Side-chain changes in a minibinder against a Treponema adenylate cyclase

The target is a class 2 adenylate cyclase from Treponema.

Target sequence: MFEVELKAHVCNREELIKKLNSFADYIRTVEKSDVYYHLPVSTGSSGKKSYISTRIRTERQSDSQEEKCTYYLTYKKKEIRQNATGISSELNDEKETVLSDAGAVEALLSDIGFKPALHKKKNVLAYQAQTEYGTAALELCTVGGLGDFIEIEILSETDDEKTVSAIQDTLKSLLLKCGIPLENIEPKYYSELLAEVENK

Starting binder sequence: SRGFRVRRRGEDDSDDSDMDYEDSVYMSMLREAEARIAREMAEFARENAGLGDEERARREREFEDALYDKYYEEAEERYNAIFGQ

All structures and binding effects here are model predictions, so experiments might show something different.

Round 1. The binder receives Ser17→Asn + Glu22→Asp + Leu30→Gln, all in its first helix. Ser17 rests on target Tyr189, Glu22 lies against target Tyr36, Leu118 and Ser191, and Leu30 grazes the target. The predicted consequence for complex formation is a loss, and the starting design remains the parent. The variant cannot be placed reliably on the target, and no single change can be blamed.

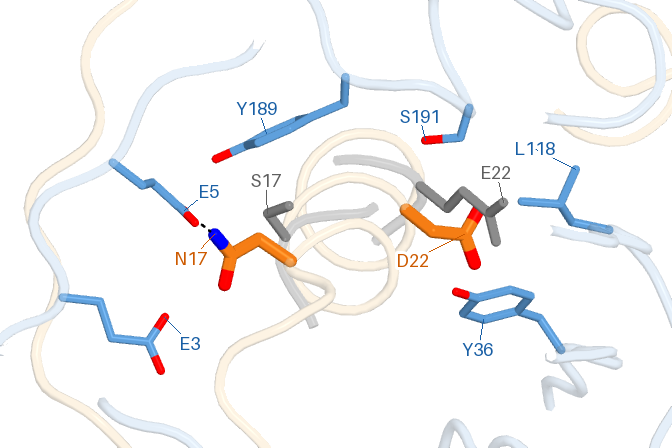
Glu22→Asp and Ser17→Asn near target Tyr36, Leu118 and Tyr189, with old side chains gray, new ones orange and target residues blue. These views use one predicted model apiece and draw its polar contacts as dashes; only those that persist from model to model count as bonds in the text.

Round 2. Arg5→Lys alters the binder's strand, where arginine pairs its backbone with target Glu5 and touches target Pro187 and Tyr189. Relative to the parent, the variant is expected to bind about equally well, and arginine stays. Lysine preserves the pairing and most other contacts, suggesting that either long, basic side chain serves.

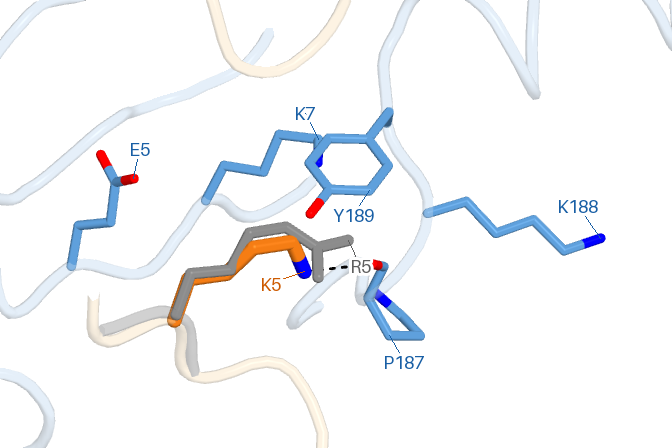
Arg5→Lys beside target Glu5, Lys7, Pro187 and Tyr189.

Round 3. Asp18→Thr replaces a first-helix residue that forms a salt bridge with target Lys120 and hydrogen bonds to the backbone of target Tyr190 and Ser191. The change weakens predicted binding and is dropped. No dependable bound structure emerges. Threonine, neutral and branched, probably cannot reproduce the carboxylate's network of polar contacts.

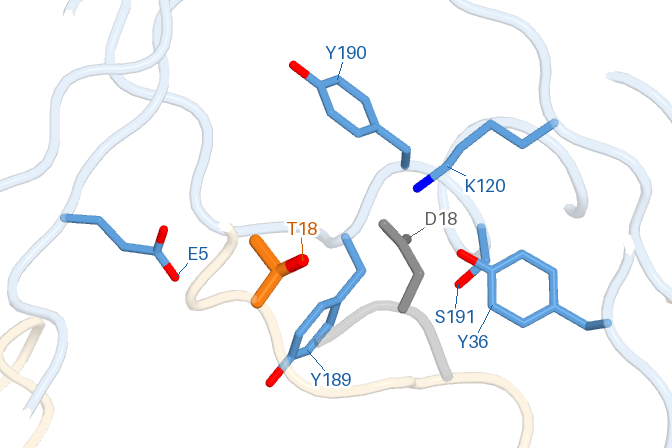
Asp18→Thr, overlaid on the parent's pose, with target Lys120, Tyr190 and Ser191.

Round 4. Ser1→Met lengthens the binder's first residue, which only brushes target Gln168. For complex formation, the computed result is essentially no difference, so the parent stands. Methionine settles against Gln168, but a contact at a presumably mobile chain end may be worth little.

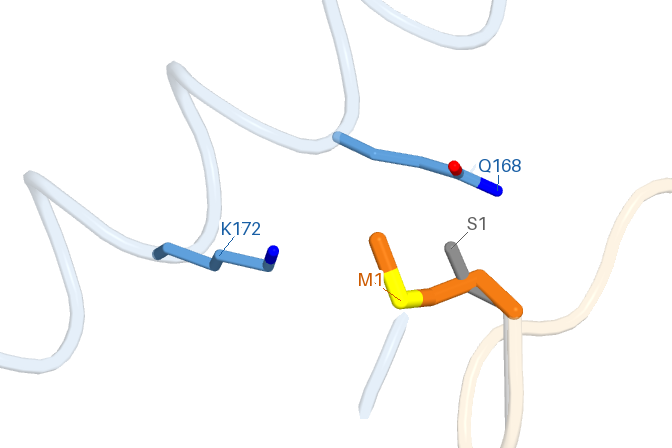
Ser1→Met near target Gln168 and Lys172.

Round 5. Asp18→Phe puts an aromatic ring in place of the carboxylate that engages target Lys120, Tyr190 and Ser191. Compared with the parent, this variant is predicted to bind worse and is set aside. Its position on the target is uncertain. Like threonine, phenylalanine lacks the charge and paired hydrogen-bond acceptors that this site appears to favor.

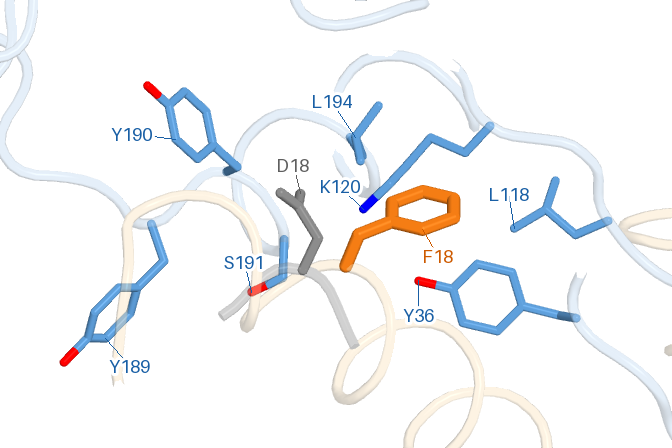
Asp18→Phe among target Tyr36, Lys120, Tyr190 and Ser191.

Round 6. Arg7→Tyr + Asp13→Asn + Asp18→Leu spans the binder's strand, the following loop and the first helix. The old residues form salt bridges with target Glu3, Arg55 and Lys120, respectively. The joint effect is to weaken modelled binding, and the parent is retained. There is no trustworthy pose to inspect. Losing Asp18 could be enough, given rounds 3 and 5, although the other changes may contribute.

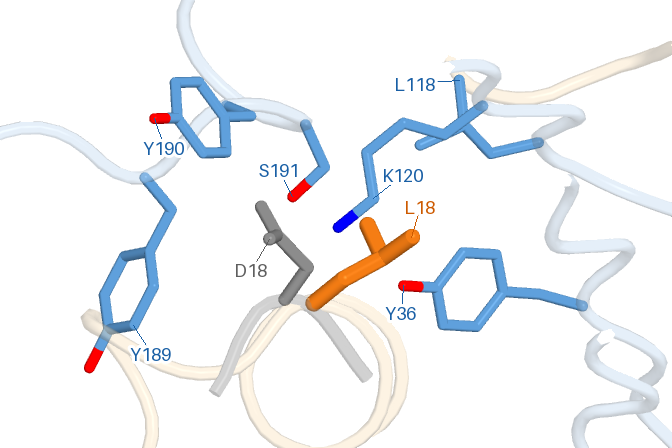
Asp18→Leu, overlaid on the parent's pose, with target Lys120, Tyr190 and Ser191.

Round 7. Met27→Val shortens a first-helix side chain lying against target Tyr51 and Ile80. The predicted consequence for association is negligible, and methionine stays. Valine touches target Ser88 and Ser89 instead, so one set of contacts may roughly compensate for the other.

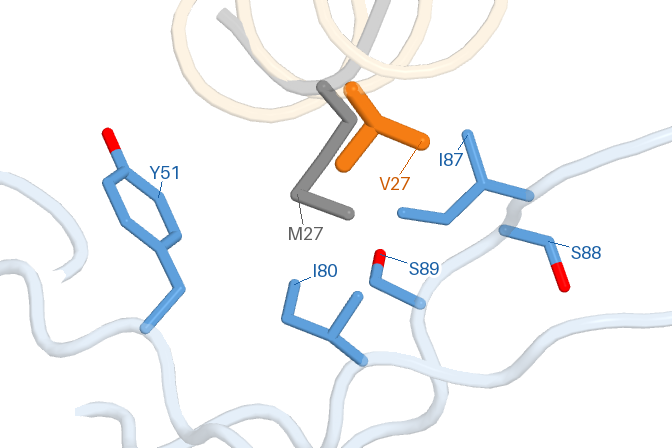
Met27→Val with target Tyr51, Ile80, Ser88 and Ser89.

Round 8. Met19→Asn changes a first-helix residue that reaches target Tyr36, Ser53, Thr54, Arg55 and Lys76. Relative to the parent, the variant is predicted to bind better, and it becomes the new parent. Asparagine keeps the Tyr36 contact, while target Lys120 switches its salt bridge from binder Asp18 to Glu22. A smaller, polar side chain plausibly suits this hydroxyl-rich, charged patch better than a long hydrophobic one, even though it touches less.

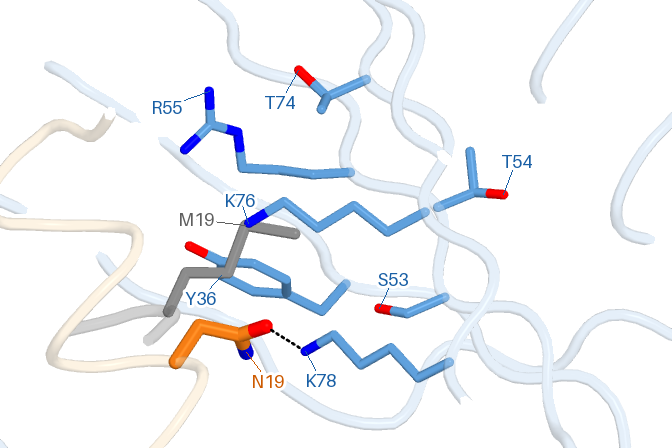
Met19→Asn among target Tyr36, Ser53, Arg55 and Lys76.

Round 9. Ser28→Arg adds charge at a first-helix position that scarcely reaches target Ile87. The change leaves computed binding about as it is and is not kept. Arginine finds no lasting partner on the target, which probably explains the indifference.

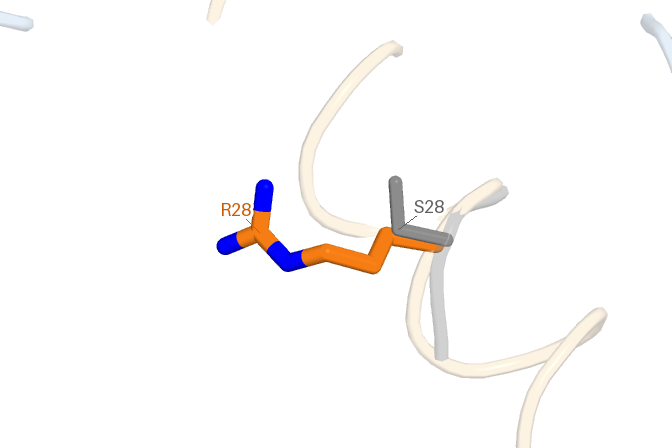
Ser28→Arg, with the parent overlaid on the variant's pose and no target residue near enough to draw.

Round 10. Gln85→Phe replaces the binder's last residue. In the parent, it pairs its backbone with target His119, rests on target Lys120 and hydrogen bonds to the backbone of target Lys121 and Gly144. The predicted consequence for complex formation is a large loss, so glutamine stays. The variant has no reliable bound arrangement. A phenyl ring cannot supply the amide's hydrogen bonds, and its bulk may also fit poorly here.

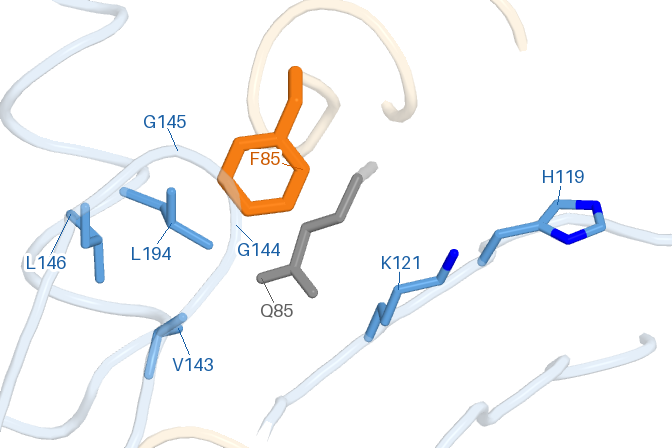
Gln85→Phe, overlaid on the parent's pose, near target His119, Lys121 and Gly144.

Round 11. Glu22→Met removes a first-helix charge that pairs with target Lys120 and lies against target Ser191. Compared with the parent, the variant is expected to bind far better, and it is carried forward. Methionine nestles against target Tyr36 and Leu118, and binder Asp18 regains its salt bridge with Lys120. The likely explanation is twofold: a nonpolar chain covers a hydrophobic patch, and two acids no longer compete for one lysine.

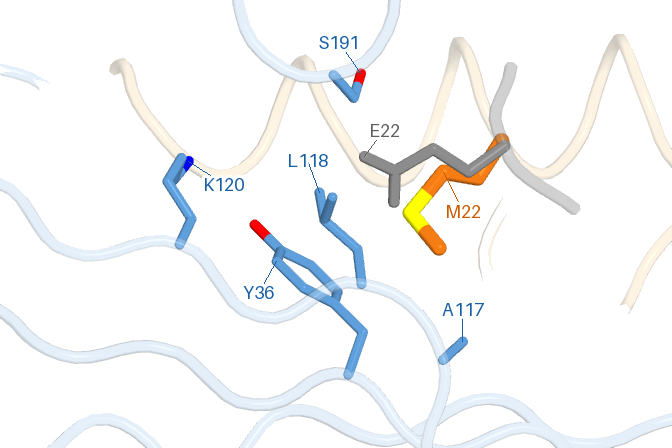
Glu22→Met with target Tyr36, Leu118, Lys120 and Ser191.

Round 12. Asn19→Ser + Arg31→Glu + Asn80→Met involves both binder helices. Asn19 touches target Tyr36 and hydrogen bonds to target Ser53, Arg31 bonds to the backbone of target Ile87, and Asn80 has no steady partner. Together the changes strengthen predicted binding, and all three enter the parent. Ser19 still meets Tyr36, Glu31 lies against target Gly86 and Ile87, and Met80 reaches target His38 and Ala117. The added packing at position 80 is a plausible contributor, but the three effects cannot be separated.

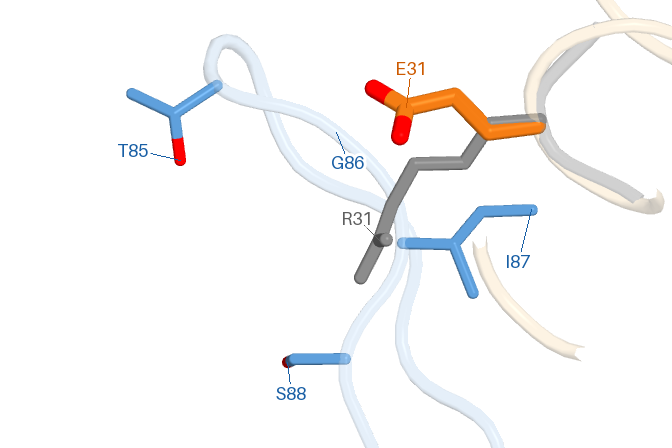
Arg31→Glu beside target Thr85, Gly86, Ile87 and Ser88.

Round 13. Ile82→Thr alters a second-helix residue that skims target Ala195, Glu198 and Asn199. Modelled complex formation shows no real difference, and isoleucine stays. Threonine makes the same glancing contacts, suggesting that this position bears little of the load.

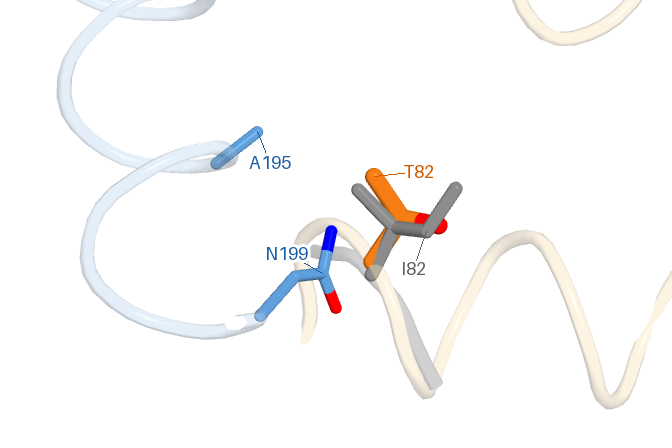
Ile82→Thr near target Ala195 and Asn199.

Round 14. Arg9→Tyr falls just past the binder's strand. Arginine pairs its backbone with target Met1, touches target Leu155 and forms salt bridges with target Glu3 and Glu153. Relative to the parent, predicted binding is about the same, and the change is not adopted. Tyrosine loses the salt bridges but keeps the backbone bond and packing, which may matter more than charge here.

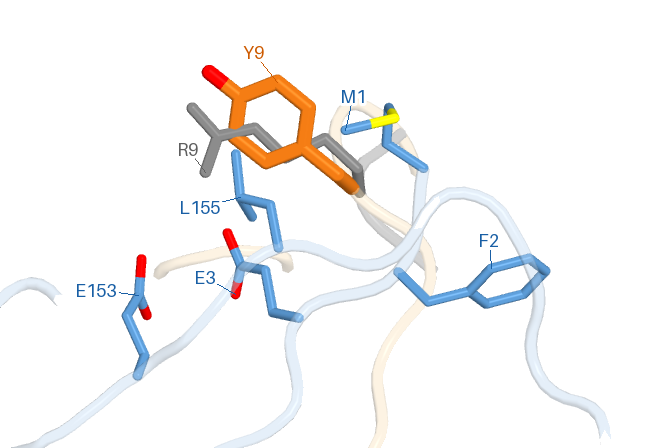
Arg9→Tyr with target Met1, Glu3, Glu153 and Leu155.

Round 15. Phe4→Leu + Asp12→Gly + Asp18→Tyr changes two loop residues and the first helix. Phe4 sits among target Leu6, Gln168, Leu171, Lys172 and Ile185, Asp12 hardly meets the target, and Asp18 bonds to target Lys120, Tyr190 and Ser191. The combination weakens computed binding and is discarded. Leu4 no longer reaches Leu171 or Ile185, and Gly12 has no stable contact. Tyr18 fits against the target but makes none of aspartate's polar bonds. This agrees with the other Asp18 replacements, although reduced packing at position 4 may share responsibility.

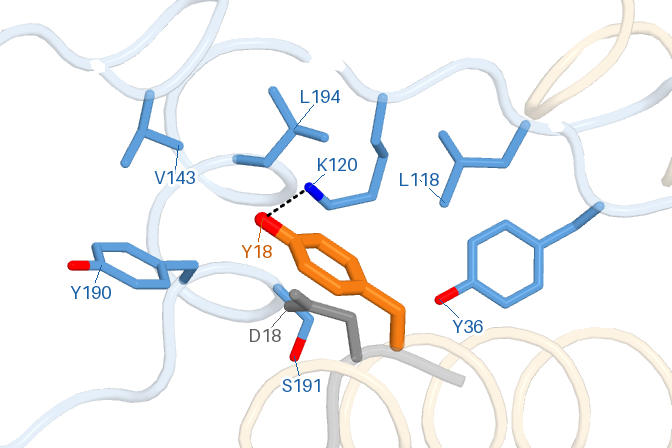
Asp18→Tyr among target Tyr36, Leu118, Lys120, Tyr190 and Ser191.

Round 16. Asp16→Gly removes a first-helix side chain that forms salt bridges with target Arg55 and Lys76 but sits near target Glu94. The expected consequence for complex formation is little or none, and aspartate stays. Glycine hydrogen bonds to Lys76 through its backbone. That bond, with relief of repulsion from Glu94, may offset the lost attractions.

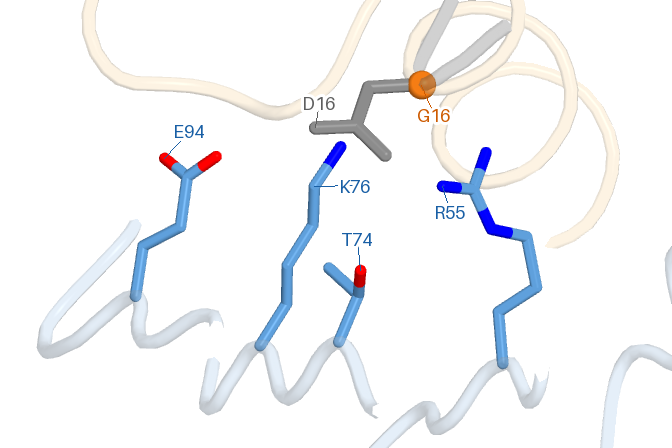
Asp16→Gly near target Arg55, Lys76 and Glu94.

Round 17. Gly3→Tyr adds a ring to the binder's opening loop, where glycine lightly touches target residues including Ile185 and Pro187. The variant is predicted to bind much like the parent, which is retained. Tyrosine lies against both residues, but binder Phe4 loses its contact with Ile185, so the packing may simply be redistributed.

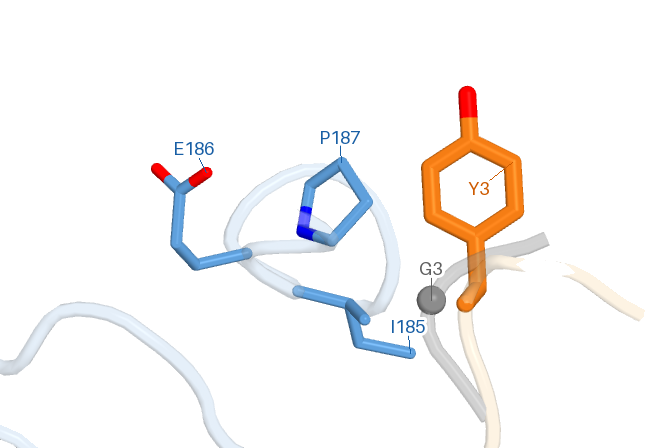
Gly3→Tyr beside target Ile185, Glu186 and Pro187.

Round 18. Arg9→Val puts a short, branched residue in place of the arginine contacting target Met1, Glu3, Glu153 and Leu155. The change leaves predicted binding essentially as it is, and arginine stays. Valine keeps the backbone bond to Met1 and touches target Phe2 and Glu3. As with tyrosine, the salt bridges appear dispensable while the backbone pairing holds.

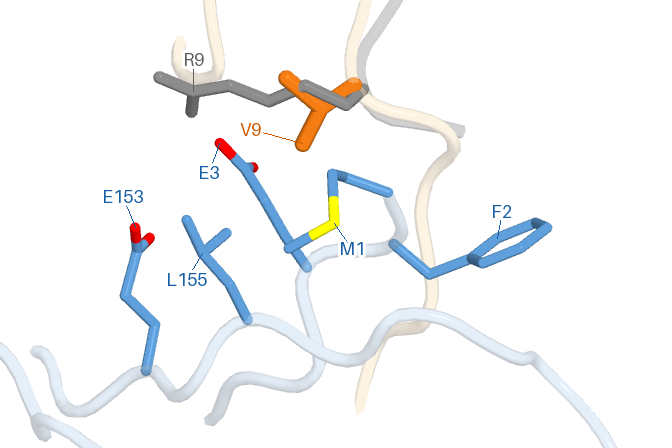
Arg9→Val with target Met1, Phe2, Glu3 and Leu155.

The best design overall is the parent established in round 12. It differs from the start by Met19→Ser + Glu22→Met + Arg31→Glu + Asn80→Met and is predicted to bind far better.

Final binder sequence: SRGFRVRRRGEDDSDDSDSDYMDSVYMSMLEEAEARIAREMAEFARENAGLGDEERARREREFEDALYDKYYEEAEERYMAIFGQ

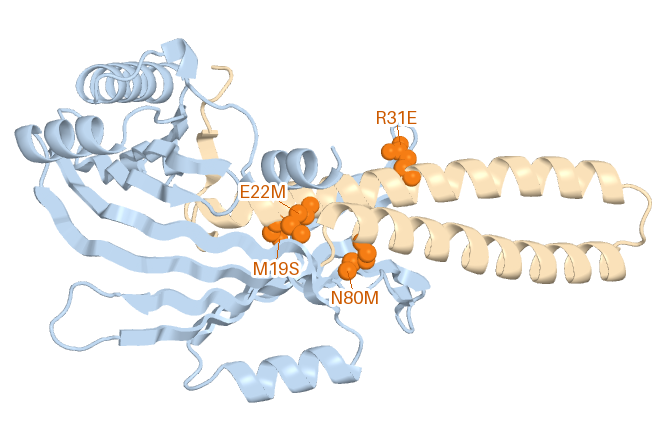
The final complex, with the target pale blue, the binder pale orange and side chains that differ from the start as orange spheres.

The predictions favor a binder whose first helix matches neighboring polar and hydrophobic sites on the target. They favor aspartate at binder position 18, facing target Lys120 and the backbone of Tyr190 and Ser191, a small polar residue at 19, and methionine at 22 against target Tyr36 and Leu118. At the binder's end, they favor a hydrogen-bonding glutamine at 85. Binder Ser19, Glu31 and Met80 are supported only as a group.

In the modelled complex, binder positions 5, 7 and 9 also pair their backbones with the target's first residues, while binder Phe4 covers a largely hydrophobic patch, though its importance is not tested alone. Binder positions 1, 3, 5, 9, 16, 27, 28 and 82 tolerate the replacements tried without a predicted gain. The choices to avoid, by these predictions, are removing the carboxylate at 18, placing a long hydrophobic chain at 19 or an acid at 22, and exchanging the amide at 85 for a phenyl ring.